The target, an ABM domain-containing protein from Actinomycetota: MVITAIFEAKPGKADQLRKELENGARQSWQEAGVLSYAVHELSDKPGVFMNIEVYRDEDAFKSHLDSPHVKAFLGMLDDLLANPLTVYQARALFAGENPKSSI

The starting binder, a nanobody (VHH): EVQLLESGGGEVQPGGSLRLSCAASGFTLDSAFMSWYRQAPGKQREWVSTIWYDILIYYAESVKGRFTISRDNAKNTLYLQMSSLRAEDTAVYYCAKNTAFGAPSEDDDDDYWGQGTLVTVKP

The predicted pose of the binder on its target:
Amino acid sequence: MVITAIFEAKPGKADQLRKELENGARQSWQEAGVLSYAVHELSDKPGVFMNIEVYRDEDAFKSHLDSPHVKAFLGMLDDLLANPLTVYQARALFAGENPKSSI
Amino acid sequence: EVQLLESGGGEVQPGGSLRLSCAASGFTLDSAFMSWYRQAPGKQREWVSTIWYDILIYYAESVKGRFTISRDNAKNTLYLQMSSLRAEDTAVYYCAKNTAFGAPSEDDDDDYWGQGTLVTVKP
Repeated sequence: MVITAIFEAKPGKADQLRKELENGARQSWQEAGVLSYAVHELSDKPGVFMNIEVYRDEDAFKSHLDSPHVKAFLGMLDDLLANPLTVYQARALFAGENPKSSI
Repeated sequence: EVQLLESGGGEVQPGGSLRLSCAASGFTLDSAFMSWYRQAPGKQREWVSTIWYDILIYYAESVKGRFTISRDNAKNTLYLQMSSLRAEDTAVYYCAKNTAFGAPSEDDDDDYWGQGTLVTVKP
């Protein structure tokens, strides 16, 4: 299960959002059901971030959402984001056919 | 196949309340982006609210504090609890399954829509 999420920080909130995204990533890496969790900042839009997240299955994603660290992070977003979170939900195609095709 | 059936519309006095329901079949609600939209006579359809996993819940500014979106996964049913209703809330209300949240509208053709339920708030 693949999640792409886009976070646009409010003016003056980019550094705080970056720190919270790092904290979330470090905790997500400890979750067995998280196969990949990668945080990116857009090259030409400082303060706009993109997560590419891969979960073992839907149950693993639900467990991630129910975790205390994710709940705390989602609770901060009204104060940090200029716009509502953008989310794409997808399934991996060709996963495992080559080391470069998946995580 | 995906099917959405709205119910619970009707006439109500200003300040009143209604609860709309949307029975879903052909897919599981819990992981879907589910939304309510409304269309007043002679106006474009407008977004009202979206829910995903009971955690990502957003409202149009015009309904914040008055409307509550929710779902019951065991019944595969989406709800819109409307309170403090005003004449400007009069519209046909549509349940939708969206393909993405926050994405550009070019993917709207992949969305699934109900037939709508009429809400009339008397002047």

The site spans target strands carrying Ile3 and Thr86 to Gln89, helices carrying Glu58, Phe61, Lys62, Leu65 and Leu74, and a loop with Pro84 and Leu85. The nanobody meets it with its three binding loops, CDR1, CDR2 and CDR3. Below, residues belong to the binder unless marked as the target's, and numbering is sequential along each chain, with no antibody scheme.

Every structure and binding outcome here comes from computation, and none from measurement. Each trial edits the best design so far, called the reference, and is judged against it.

## Trial 1: position 33

What does p.Phe33Tyr, an added hydroxyl in CDR1, do?

Result: Predicted binding is reduced. Phe33 rests against target Val87 and Gln89, whereas the tyrosine variant cannot be placed with confidence. This spot may have little room for an extra polar group.

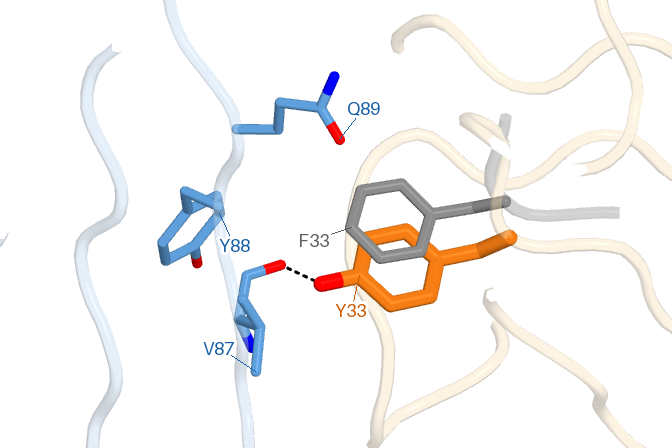
The p.Phe33Tyr edit, with the old side chain in gray, the new one in orange and target Val87, Tyr88 and Gln89 in blue. Each close-up shows one of several predicted models, with close polar atoms joined by dashes; only those that persist from model to model count as bonds in the text.

## Trial 2: position 101

How does p.Phe101Met, trading a CDR3 ring for a flexible chain, fare?

Result: Predicted binding is improved, and Met101 enters the reference. The backbone hydrogen bond to target Val87 persists, while side-chain packing shifts from target Leu85 to Val87. Methionine is still hydrophobic, and may follow the strand's surface more easily than a rigid ring.

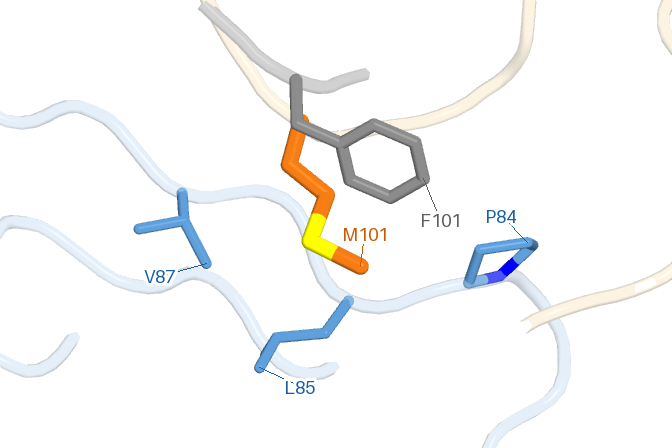
The p.Phe101Met edit beside target Pro84, Leu85 and Val87.

## Trial 3: positions 33 and 52

What happens with the smaller, more polar residues of p.Phe33Ser + p.Trp52His?

Result: The calculation strongly disfavors the pair. In the reference, Trp52 of CDR2 covers target Ile3, Phe61, Val87 and Gln89, sharing the last two with Phe33. The variant has no reliable pose, plausibly because so much nonpolar surface is gone.

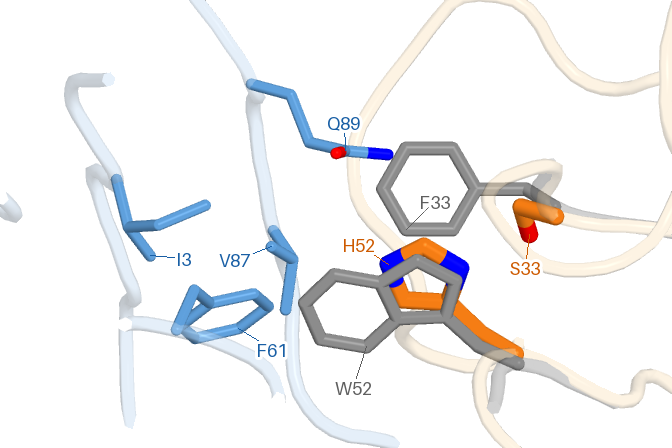
The p.Phe33Ser + p.Trp52His variant, superposed near target Ile3, Phe61, Val87 and Gln89.

## Trial 4: position 33

How does p.Phe33Thr compare?

Result: Predicted binding is weaker. No dependable pose emerges, but short, branched threonine probably cannot replace the ring's contact with target Val87 and Gln89. Taken with tyrosine, this suggests that both shape and nonpolar character matter here.

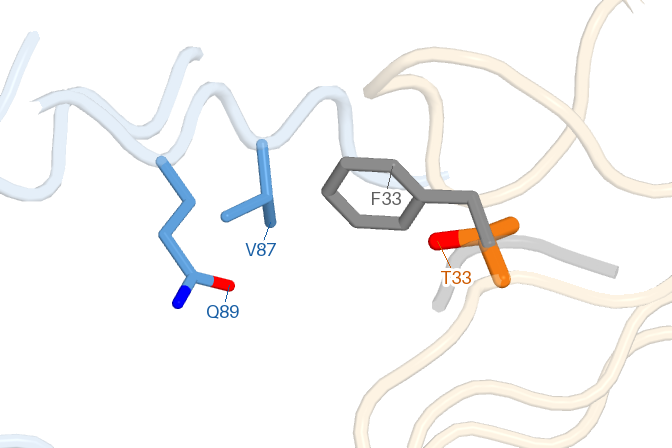
The p.Phe33Thr edit beside target Val87 and Gln89.

## Trial 5: positions 101 and 104

What follows from p.Met101Phe + p.Pro104Gly in CDR3?

Result: Predicted binding is reduced. Met101 lies against target Val87, Pro104 has no lasting target contact, and the variant's placement is uncertain. Undoing trial 2 could account for the decline, though glycine may also loosen the loop.

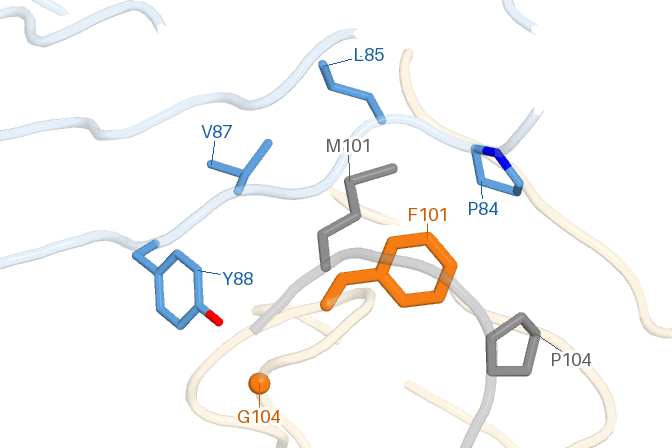
The p.Met101Phe + p.Pro104Gly edits with target Pro84, Leu85, Val87 and Tyr88.

## Trial 6: positions 31 and 58

What if p.Ser31Tyr + p.Tyr58Ala adds a ring to CDR1 and takes one from CDR2?

Result: Predicted binding is much weaker. In the reference, Ser31 makes a backbone hydrogen bond to target Gln89, and Tyr58 leans on target Pro84. The variant yields no trustworthy pose, so crowding at 31 and lost packing at 58 both remain possible causes.

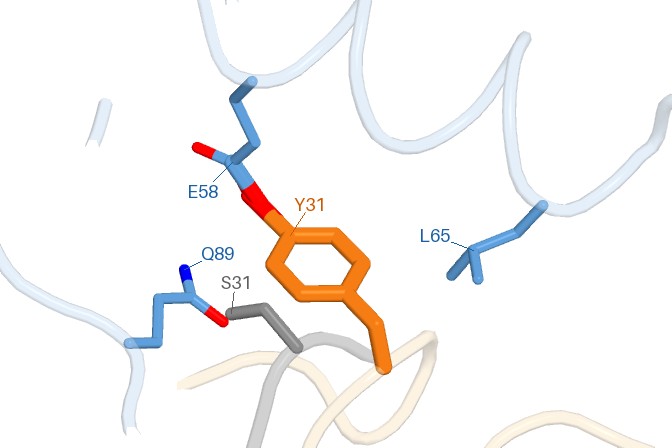
The p.Ser31Tyr edit with target Glu58, Leu65 and Gln89.

## Trial 7: position 100

Does the long, positive side chain of p.Ala100Arg make a difference?

Result: Predicted binding is essentially unchanged, and the reference keeps alanine. Both residues sit against target Tyr88. Arginine finds no additional partner, which suggests this position has room to spare.

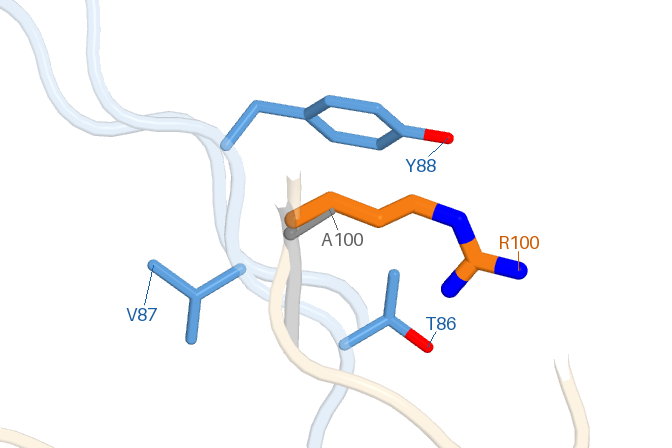
The p.Ala100Arg edit beside target Thr86, Val87 and Tyr88.

## Trial 8: positions 55 and 56

What comes of reshaping two hydrophobic CDR2 residues with p.Ile55Val + p.Leu56Ile?

Result: The calculation favors the pair, and both edits carry forward. In the reference, Ile55 and Leu56 both touch target Leu74, with Leu56 also reaching target Leu85. Afterward, Val55 meets target Leu65 and Ile56 meets target Leu74. The new shapes may share these helical leucines more comfortably, although neither edit is tested alone.

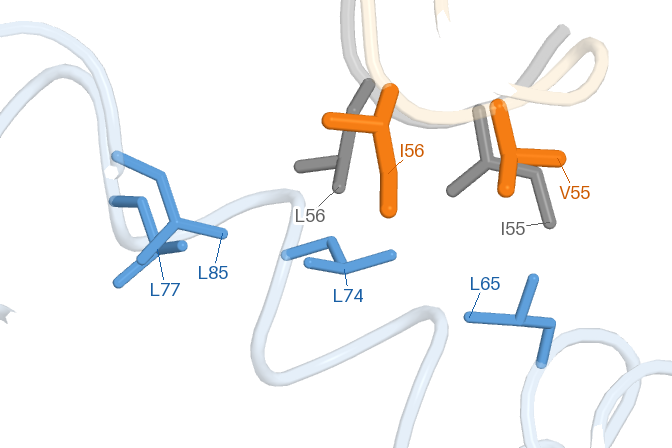
The p.Ile55Val + p.Leu56Ile edits among target Leu65, Leu74, Leu77 and Leu85.

## Trial 9: positions 30, 53 and 100

How does p.Asp30Asn + p.Tyr53Thr + p.Ala100Gly, one edit per loop, turn out?

Result: Predicted binding is greatly reduced. Asp30 forms a salt bridge with target Lys62, and Ala100 touches target Tyr88. Tyr53 hydrogen-bonds to target Glu58 while lying along target Phe61, Lys62 and Leu65. The variant cannot be positioned reliably, but losing both the charge and the ring would be expected to loosen the hold on this helix.

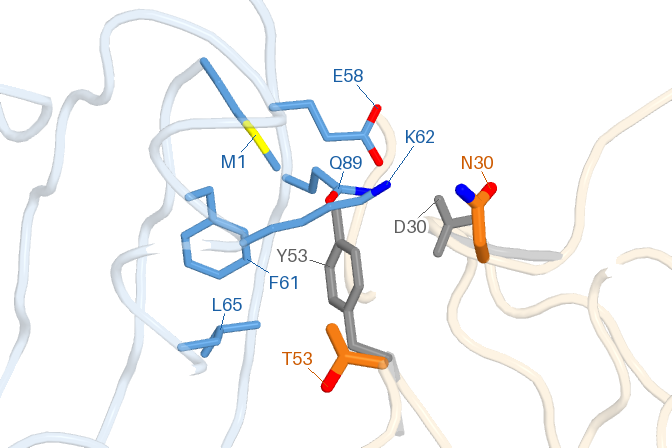
The p.Asp30Asn + p.Tyr53Thr edits, superposed near target Glu58, Phe61, Lys62 and Leu65.

## Trial 10: positions 52 and 55

What is the effect of the smaller hydrophobic residues in p.Trp52Met + p.Val55Ala?

Result: This variant is strongly disfavored by the calculation. Its binding geometry is unresolved. Methionine probably cannot match tryptophan's broad coverage of target Ile3, Phe61, Val87 and Gln89, and alanine may fall short of target Leu65, which Val55 reaches.

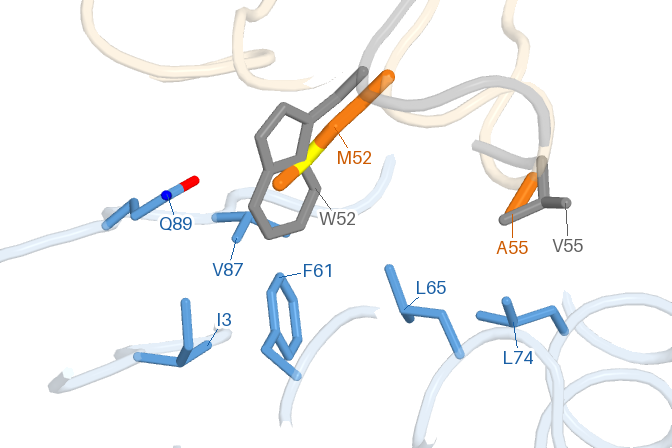
The p.Trp52Met + p.Val55Ala edits with target Ile3, Phe61, Leu65 and Val87.

## Trial 11: positions 100, 103 and 111

How does CDR3 respond to p.Ala100His + p.Ala103Pro + p.Asp111Asn?

Result: Predicted binding is stronger, making this the reference. His100 keeps alanine's contact with target Tyr88. Ala103 grazes target Thr86 and Tyr88, Pro103 only the former, and residue 111 has no steady partner in either form. Elsewhere, Trp52 stops packing against target Gln89. These contacts do not explain the gain, though a ring beside target Tyr88 or a stiffer loop might contribute.

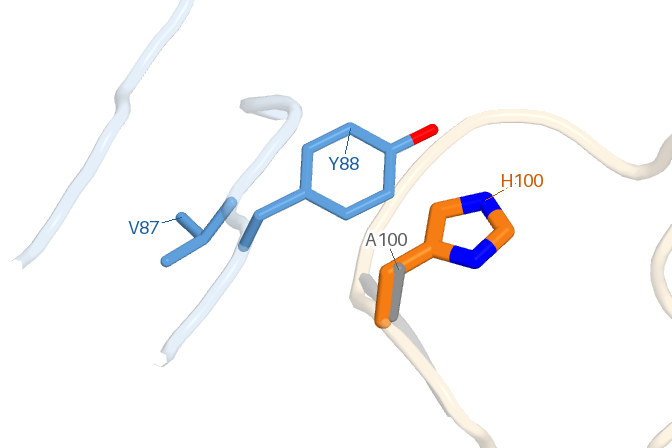
The p.Ala100His edit beside target Val87 and Tyr88.

## Trial 12: position 101

What does p.Met101Phe do alone in this altered loop?

Result: Predicted binding is much weaker. Phe101 keeps the backbone hydrogen bond and packing with target Val87, and adds target Leu85. However, Tyr58 loses its packing against that leucine and its hydrogen bond to the leucine's backbone. The ring may compete with Tyr58 for space, and the preference for methionine agrees with trials 2 and 5.

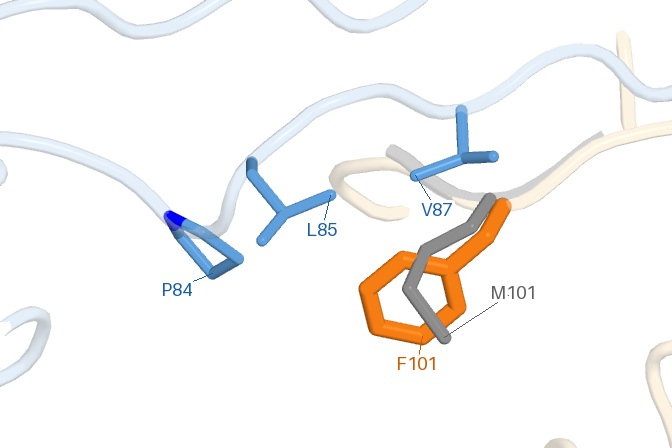
The p.Met101Phe edit beside target Pro84, Leu85 and Val87.

## Trial 13: positions 105 and 109

Does p.Ser105Ala + p.Asp109Pro, farther along CDR3, change anything?

Result: Predicted binding is improved, and both edits join the reference. Neither position holds a steady target contact before or after. Elsewhere, framework residue Trp47 settles against target Pro84, while the hydrogen bonds from Ser31 to target Gln89 and from Tyr58 to target Leu85 disappear. The benefit is presumably indirect, perhaps through loop shape or reduced negative charge.

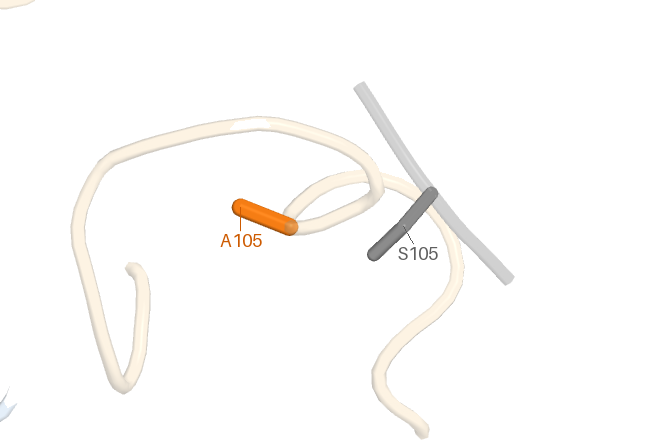
The p.Ser105Ala edit in superposed binders, with no target residue near enough to draw.

## Trial 14: positions 30 and 52

What happens when p.Asp30Lys + p.Trp52Gln reverses a charge and swaps a ring for an amide?

Result: Predicted binding is sharply reduced. Lys30 gives up the salt bridge to target Lys62 and only brushes target Glu58 and Asp59. Gln52 retains the hydrogen bond to target Gln89 but loses the packing against target Ile3, Phe61 and Val87. Ser31 gains a hydrogen bond to target Glu58, and Ile56 moves from target Leu74 to Leu65. Hydrogen bonds apparently cannot make up for the combined losses.

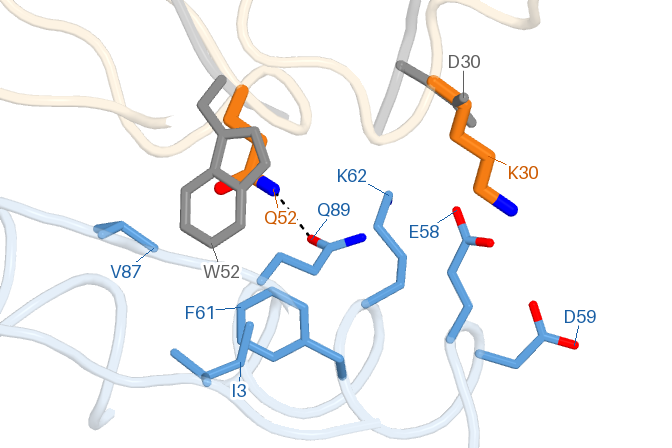
The p.Asp30Lys + p.Trp52Gln edits with target Ile3, Glu58, Phe61, Lys62 and Gln89.

## Trial 15: positions 52, 53 and 101

Where does the nonpolar set p.Trp52Leu + p.Tyr53Met + p.Met101Val lead?

Result: The calculation disfavors it heavily. No convincing pose is found. The new side chains cannot reproduce the hydrogen bonds of Trp52 and Tyr53 to target Gln89 and Glu58, and valine has less reach toward target Leu85 and Val87. Hydrophobicity alone seems insufficient.

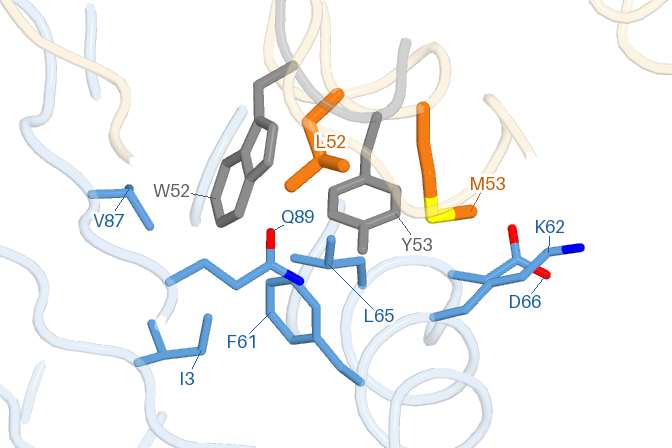
The p.Trp52Leu + p.Tyr53Met edits with target Ile3, Phe61, Lys62, Leu65 and Val87.

## Trial 16: positions 33 and 52

How do the charge and hydroxyl of p.Phe33Arg + p.Trp52Ser fare?

Result: Predicted binding is far weaker. The rings covering target Ile3, Phe61 and Val87 are gone, and the modelled complex is too uncertain to interpret. As in trial 3, polar replacements seem poorly matched to this hydrophobic patch.

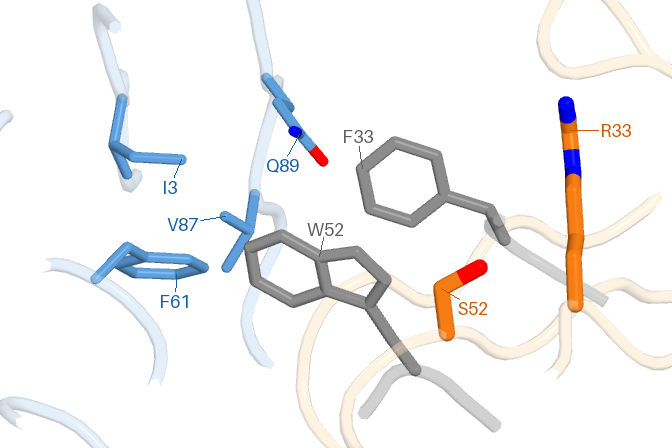
The p.Phe33Arg + p.Trp52Ser edits with target Ile3, Phe61, Val87 and Gln89.

## Trial 17: positions 33, 53 and 100

What does p.Phe33Tyr + p.Tyr53Ile + p.His100Thr bring?

Result: There is a large drop in predicted binding. The variant lacks a credible pose. Tyr33 is already disfavored alone, and isoleucine cannot supply the hydrogen bond from Tyr53 to target Glu58. Any effect of replacing His100 beside target Tyr88 is obscured by those changes.

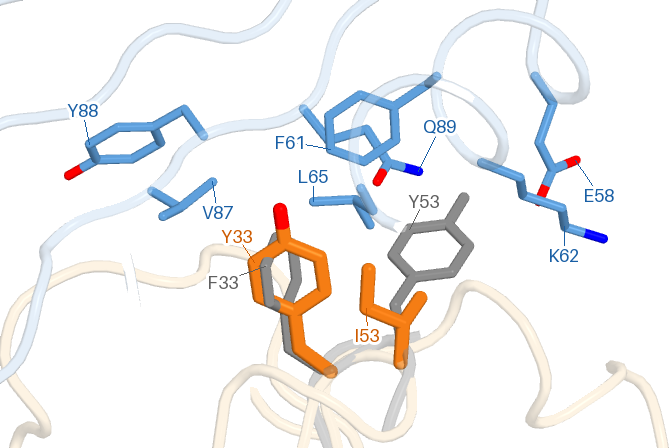
The p.Phe33Tyr + p.Tyr53Ile edits, superposed near target Glu58, Phe61, Val87 and Gln89.

## Trial 18: positions 30 and 33

What if p.Asp30Gly + p.Phe33Asp moves a negative charge along CDR1?

Result: The move is strongly disfavored by the calculation. The side chain that pairs with target Lys62 is removed, and a carboxylate replaces the ring against target Val87 and Gln89. Burying that charge would probably be costly, though there is no reliable pose to check.

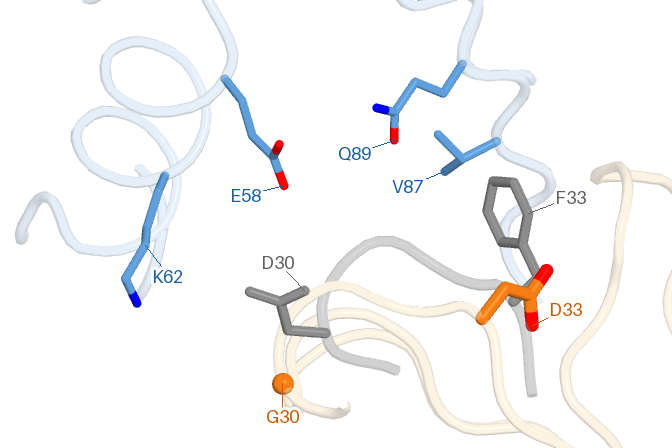
The p.Asp30Gly + p.Phe33Asp edits with target Glu58, Lys62, Val87 and Gln89.

## Trial 19: positions 33 and 53

How does p.Phe33Ile + p.Tyr53Glu compare with the reference?

Result: Predicted binding is greatly reduced. Ile33 only skims target Val87 and Gln89. Glu53 still touches target Phe61 and Leu65 and forms a salt bridge with target Lys62, but it puts a like charge beside target Glu58, where tyrosine makes a hydrogen bond. Ser31 and Tyr58 gain hydrogen bonds to target Glu58 and Leu85, respectively, and Trp52 regains packing with target Gln89. Repulsion and thinner packing at 33 plausibly outweigh these gains.

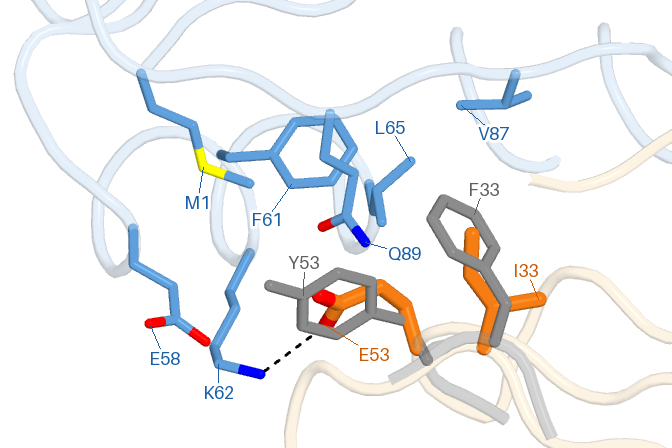
The p.Phe33Ile + p.Tyr53Glu edits with target Glu58, Phe61, Lys62, Val87 and Gln89.

## The resulting design

The best design overall comes from trial 13: EVQLLESGGGEVQPGGSLRLSCAASGFTLDSAFMSWYRQAPGKQREWVSTIWYDVIIYYAESVKGRFTISRDNAKNTLYLQMSSLRAEDTAVYYCAKNTHMGPPAEDDPDNYWGQGTLVTVKP

It carries p.Ile55Val + p.Leu56Ile + p.Ala100His + p.Phe101Met + p.Ala103Pro + p.Ser105Ala + p.Asp109Pro + p.Asp111Asn. Its predicted binding is far stronger than the starting nanobody's, and its interface is modelled with moderate confidence.

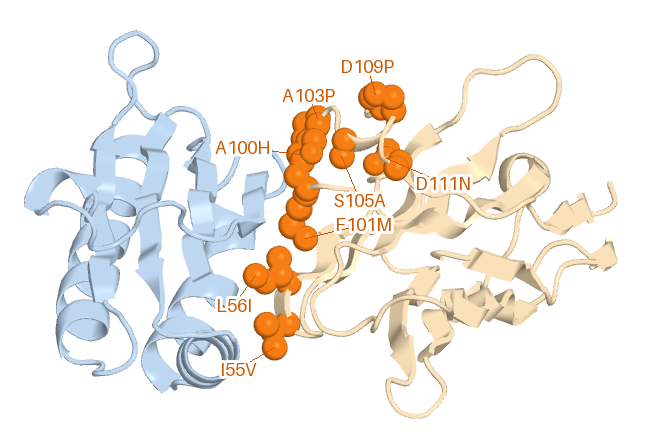
The whole final complex, with the target pale blue, the binder pale orange and side chains that differ from the start as orange spheres.

## What this target wants

The predictions favor an aromatic core: Phe33 against target Val87 and Gln89, Trp52 across target Ile3, Phe61 and Val87, and Tyr53 along the target helix from Glu58 to Leu65. Trp52 and Tyr53 each combine broad packing with a hydrogen bond, and nearby Asp30 pairs with target Lys62. Of these, only Phe33 is tested alone, so the case for the others rests on combined edits.

Around that core, the calculation prefers flexible methionine to phenylalanine at 101, where the backbone bonds to target Val87. It also favors the branched pair Val55 and Ile56, with the latter on target Leu74. The rings of Trp47 and Tyr58 cover the target's Pro84 and Leu85 loop, while position 100 accommodates small or large residues beside target Tyr88. Both CDR3 combinations that add a proline and remove an aspartate are favored, for reasons the contacts leave open.

The predictions argue against shrinking the core rings, replacing them with polar or charged groups, or even adding a hydroxyl at 33. An acid at 53, next to target Glu58, also looks risky despite the salt bridge it offers.